User: The target is a BrnT family toxin from Alphaproteobacteria, possibly just one domain of it, and the binder is a nanobody.

Target sequence: MLEWDENKSRKCLEDQGFDFSIAYDFDFTTAVIFTDDRKDYGEIRYKAFNMIGIVLYNVVFTRRGENIRIISIRRVHKKEGKHYGF

Starting nanobody: QVQLVETGGGLVQAGGSLRLSCATSGFISNVIIMGWYRQAPGKERELVASITRNGSTGYADSVKGRFTISRDNAKNTISLEMNSLKPDDTAVYYCNIFIFDGTLRNNWGQGTQVTVSS

Where does it sit?

Advisor: On target strands that include V32 to T35, Y46, F61, R63 and I68, and on nearby loops, including F26 to A31. Numbering runs sequentially along each chain, without an antibody scheme. All structures and binding effects here are computed, not measured, and may be mistaken.

User: Does a variant with N30D, G58Y and F100Y bind more or less avidly than the starting design, our baseline?

Advisor: Less avidly, by prediction. In CDR2, Y58 adds packing against target T35 and I44. In CDR3, Y100 keeps its contact with target T29, while CDR1's D30 loses a marginal one. Binder Y37, S50 and S56 lose hydrogen bonds, which may outweigh the new packing, but no single replacement can be blamed.

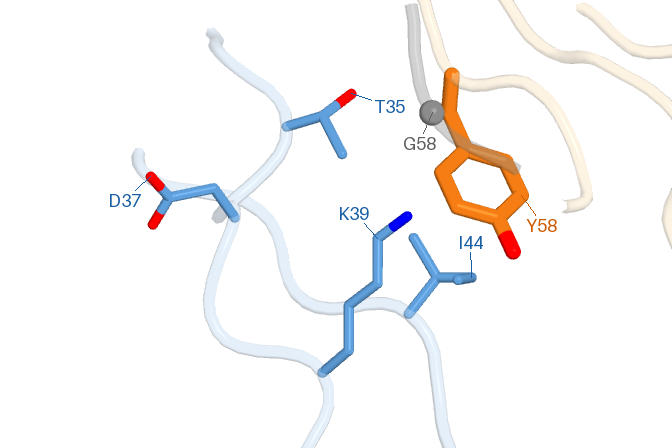
G58Y near target T35, D37 and I44, with the old side chain gray, the new one orange and target residues blue. The close-ups each come from a single predicted structure, whose polar contacts are dashed; the description keeps to bonds found in a majority of the models.

User: How would I33V, Y59W and N106Y change engagement with the target?

Advisor: They greatly weaken predicted engagement, leaving no reliable pose. In the baseline, binder I33 rests on target Y46, F61 and R63, binder Y59's backbone bonds to target D37, and binder N106 hydrogen-bonds to target R63, G65 and E66. Which disturbance matters is unclear.

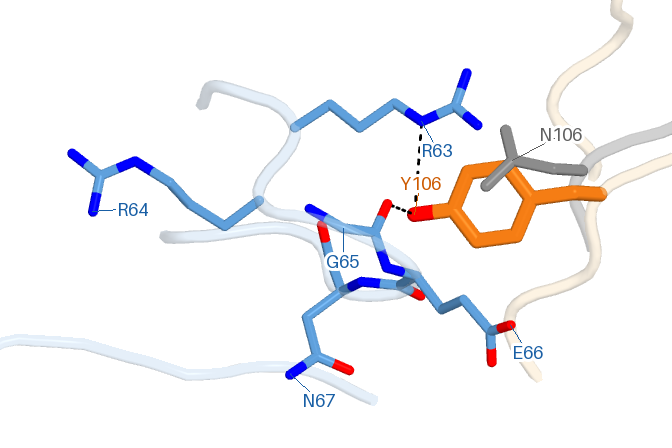
N106Y near target R63, G65 and E66.

User: Could F98W give a tighter hold?

Advisor: No, the predicted hold is far looser, with no dependable placement. F98, in CDR3, lies against target R63 and I68, where tryptophan's larger ring may not fit.

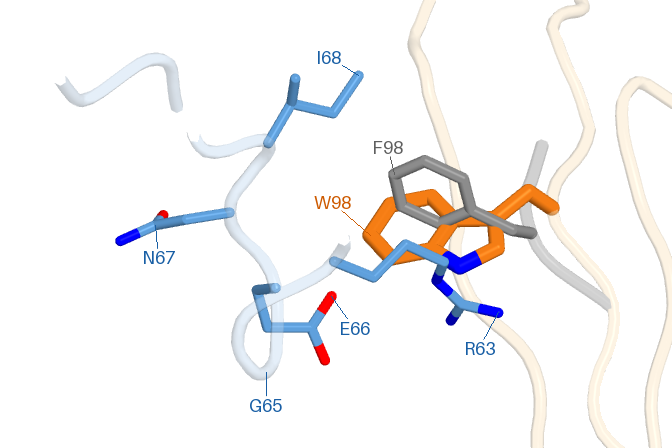
F98W laid onto the earlier design's pose, near target R63 and I68.

User: Would switching to T52F improve our binder?

Advisor: No, it is a large computed setback, and the model cannot place it confidently. T52, in CDR2, hydrogen-bonds to the backbone of target I33 and touches target I33 and Y46. Phenylalanine has no hydroxyl for that bond and probably crowds the spot.

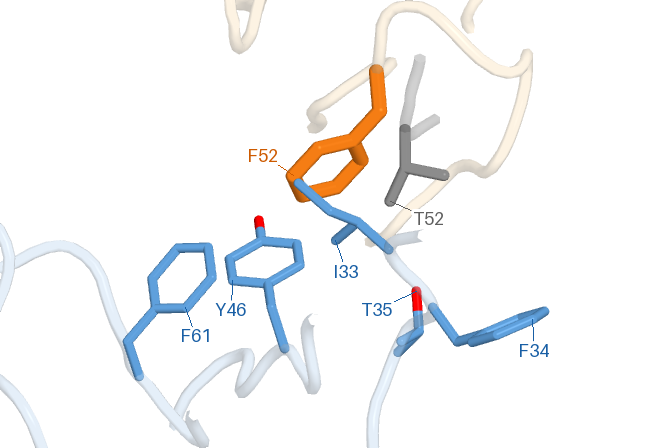
T52F near target I33, F34 and Y46.

User: Does the variant with N54E, F98L and N106D bind more or less avidly?

Advisor: More avidly in the prediction, so it becomes the baseline. E54, in CDR2, keeps the contact with target V32 and the bond to target I33's backbone, and now also packs against that isoleucine. The smaller L98 touches target I68 but leaves R63. D106 trades several hydrogen bonds for a salt bridge with target R63. That charge pairing plausibly helps, though the replacements are not separated.

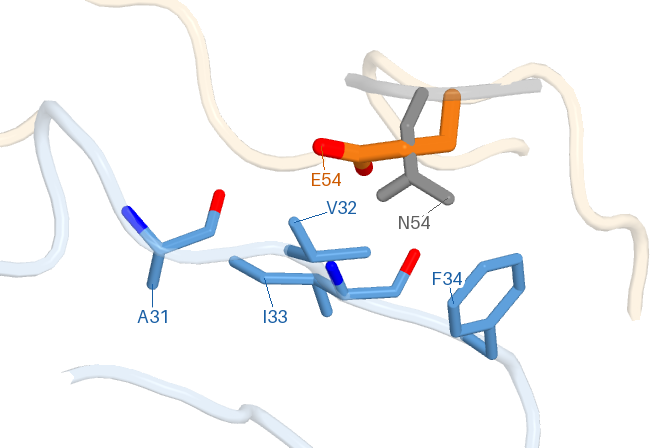
N54E near target V32, I33 and F34.

User: How would V31I change engagement?

Advisor: Predicted engagement is about the same, and the baseline stays. Neither side chain at this CDR1 position makes lasting contact with the target, so the extra carbon seems to have nothing to touch.

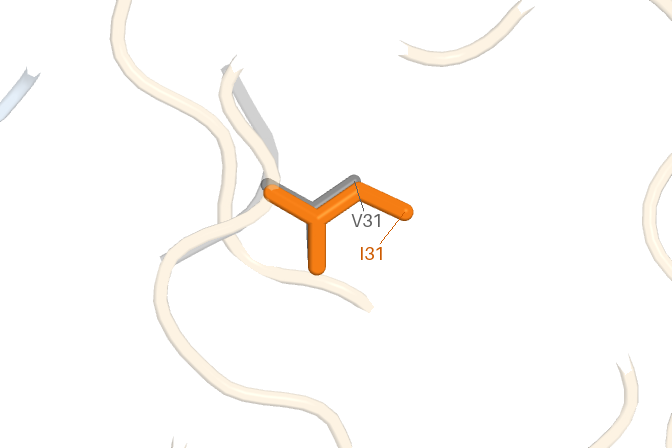
V31I, with no target residue close enough to be drawn.

User: Could R53K tighten the hold?

Advisor: Yes, the modelled hold is tighter, and K53 joins the baseline. In CDR2, arginine bonds to the backbone of target F28, T29 and A31. Lysine keeps the positive charge but only the A31 bond, and binder F100 loses packing on target T29. These losses do not explain the gain.

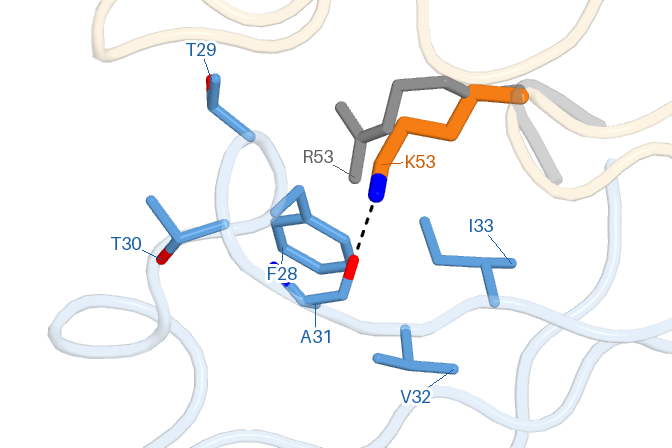
R53K near target F28, T29 and A31.

User: Would S50Y be an improvement on the baseline?

Advisor: No, a severe predicted setback, without a trustworthy pose. S50, in CDR2, touches and hydrogen-bonds to target Y46. Serine does that at close range, and tyrosine's ring probably needs more room than there is.

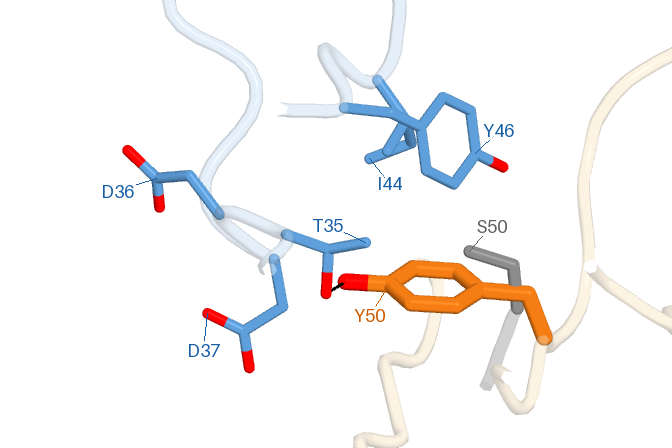
S50Y near target T35, I44 and Y46.

User: Does the T52R variant bind more or less avidly?

Advisor: Far less avidly, as computed, and no convincing complex emerges. Binder T52 nestles against target I33, F34 and Y46 while bonding to the I33 backbone. Arginine can donate hydrogen bonds, but is probably too long for this mostly hydrophobic space.

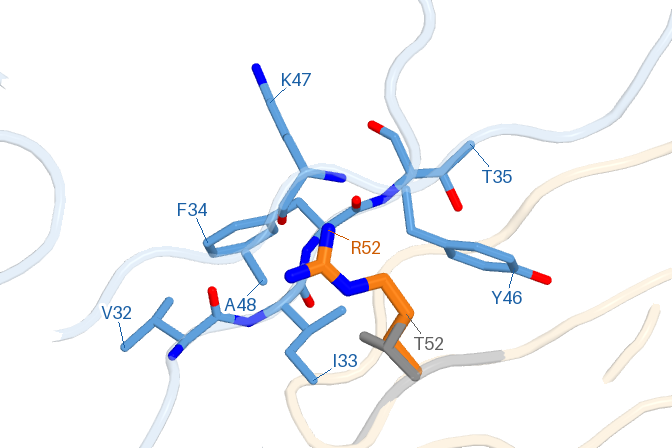
T52R laid onto the earlier design's pose, near target I33, F34 and Y46.

User: What would L104F do to engagement?

Advisor: It strengthens predicted engagement and is carried forward. In CDR3, leucine touches target F28 and I68. Phenylalanine keeps both and also reaches target L2, while binder N96 gains a hydrogen bond to target R63. The broader ring probably covers this hydrophobic patch more fully.

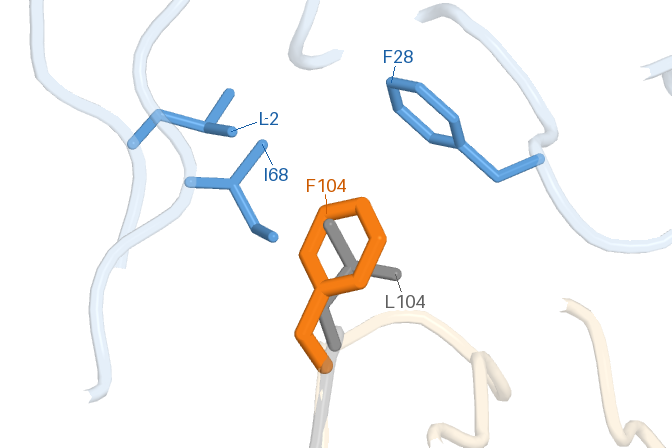
L104F near target L2, F28 and I68.

User: Could F100L give a firmer hold?

Advisor: No, the expected hold is much looser. Binder F100 lies against target D27 and F28, and its backbone bonds to target T29. Leucine merely packs on T29, and binder I32 slips off target I33. The flat ring may be what seats CDR3 against this target loop.

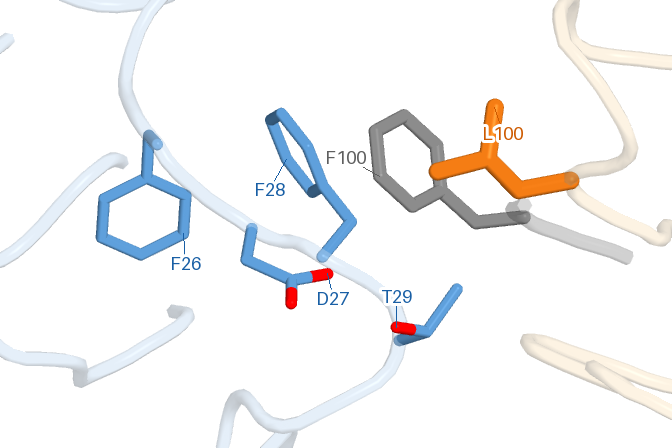
F100L near target D27, F28 and T29.

User: Would adopting E54Y improve the design?

Advisor: No, it is a predicted setback. Binder E54 runs along target V32, I33 and F34 and bonds to the I33 backbone. Tyrosine keeps V32 and F34 but loses both interactions with I33. Binder K53 gains a bond to target T29's backbone, apparently too little to compensate.

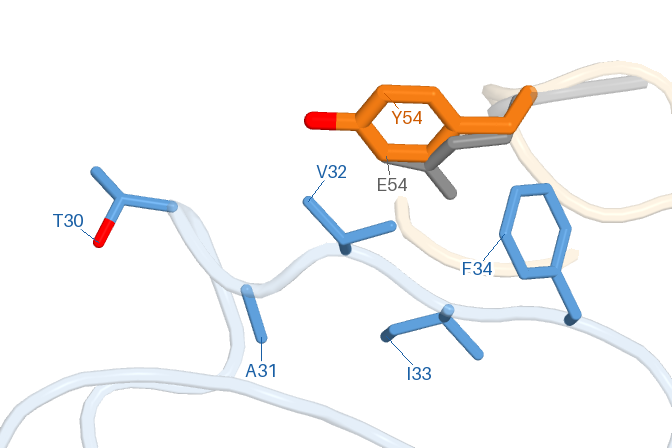
E54Y near target V32, I33 and F34.

User: With N30G, E54N and D106W, is binding more or less avid?

Advisor: Less avid, the model suggests. Binder G30 gives up contact with target T29. Binder N54 keeps its bond to target I33's backbone but packs only on V32. Binder W106 spreads over target R63, E66 and I68 at the cost of the salt bridge. Losing that charge pair may matter, but any of the replacements could contribute.

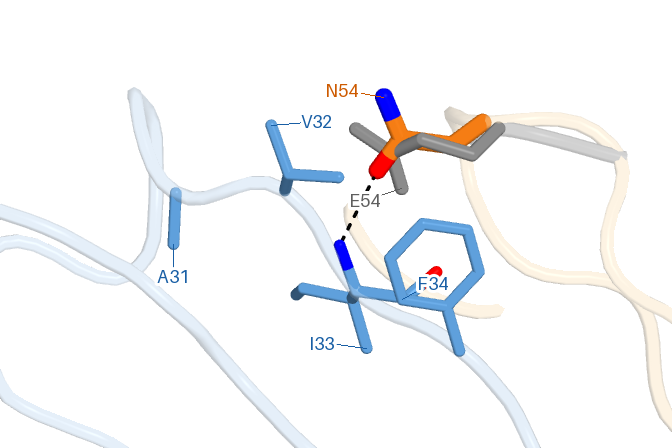
E54N near target V32, I33 and F34.

User: How would T52I affect engagement?

Advisor: It sharply weakens modelled engagement. Isoleucine, branched like threonine, still touches target I33, F34 and Y46 but cannot make the hydroxyl's bond to the backbone. Neighbouring binder K53 and E54 also lose contacts, with target A31 and V32 respectively. This suggests that packing alone is not enough here.

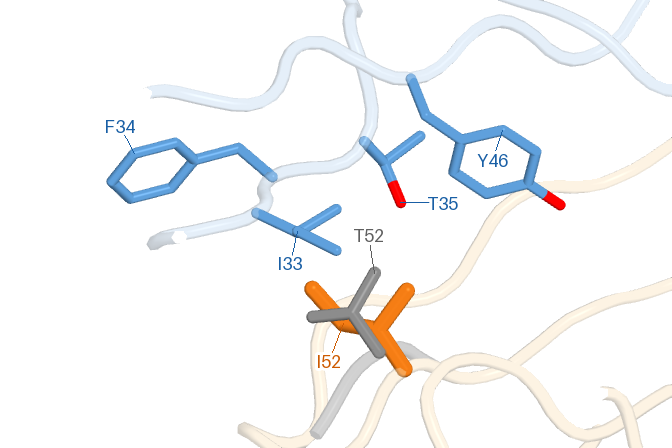
T52I near target I33, F34 and Y46.

User: Could F100I hold the target more tightly?

Advisor: No, the predicted hold is looser, though it suffers less than with leucine. Isoleucine touches target F28 and T29 but loses the D27 contact and the backbone bond to T29, and binder I32 leaves target F28. Staying on F28 itself may soften the loss, yet neither aliphatic side chain matches the ring.

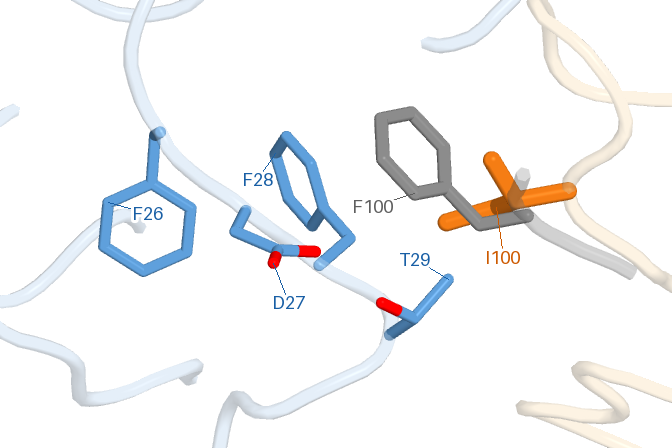
F100I near target D27, F28 and T29.

User: Would T52S, S56K and F104W together be an improvement?

Advisor: No, a major setback in the prediction. Binder S52 keeps the bond to target I33 but, lacking threonine's methyl, no longer touches F34 or Y46. In CDR2, K56 stays on target F34 but loses serine's bond to the T35 backbone. Binder W104 keeps target F28 and I68 but misses L2. Each sheds something, so the blame cannot be assigned.

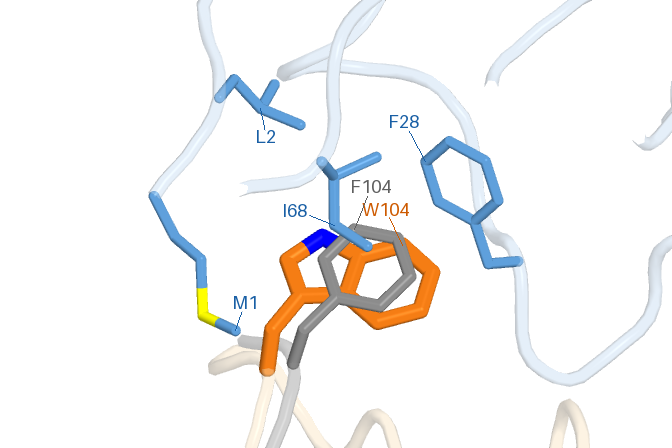
F104W near target L2, F28 and I68.

User: Which design comes out best overall?

Advisor: The one carrying R53K, N54E, F98L, L104F and N106D. It is predicted to bind far better than the start, with a confidently modelled interface.

Final nanobody: QVQLVETGGGLVQAGGSLRLSCATSGFISNVIIMGWYRQAPGKERELVASITKEGSTGYADSVKGRFTISRDNAKNTISLEMNSLKPDDTAVYYCNILIFDGTFRDNWGQGTQVTVSS

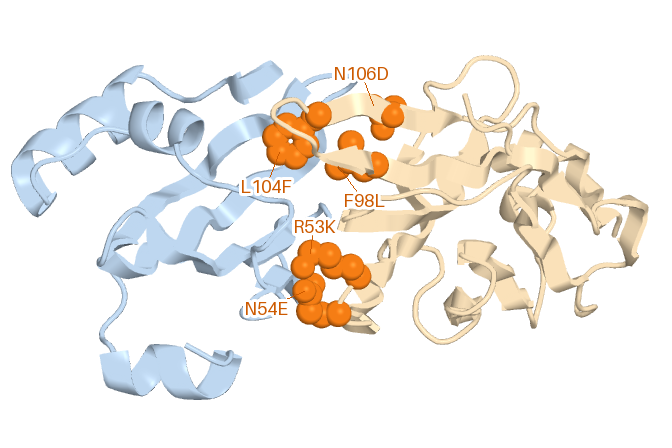
The final complex, with the target pale blue, the binder pale orange and side chains that differ from the start as orange spheres.

User: What does this target want from a binder?

Advisor: The predictions favor a CDR2 that hydrogen-bonds along the target backbone from A31 to T35. Binder position 52 is especially demanding, and threonine seems to suit it by combining a hydroxyl with compact packing. Beside it, they favor a small serine at 50 against target Y46, lysine over arginine at 53, and glutamate over tyrosine at 54.

In CDR3, they favor phenylalanine at 100, against target D27 and F28, and at 104, over target L2, F28 and I68. Binder I32 and I33 add hydrophobic packing, while binder Y37, N96 and D106 give target R63 polar partners, although D106 and L98 are supported only as part of a group.

They argue against bulky side chains at binder positions 50 and 52, tryptophan at 98, swapping the ring at 100 for leucine or isoleucine, and giving up the hydroxyl at 52 for hydrophobic packing alone.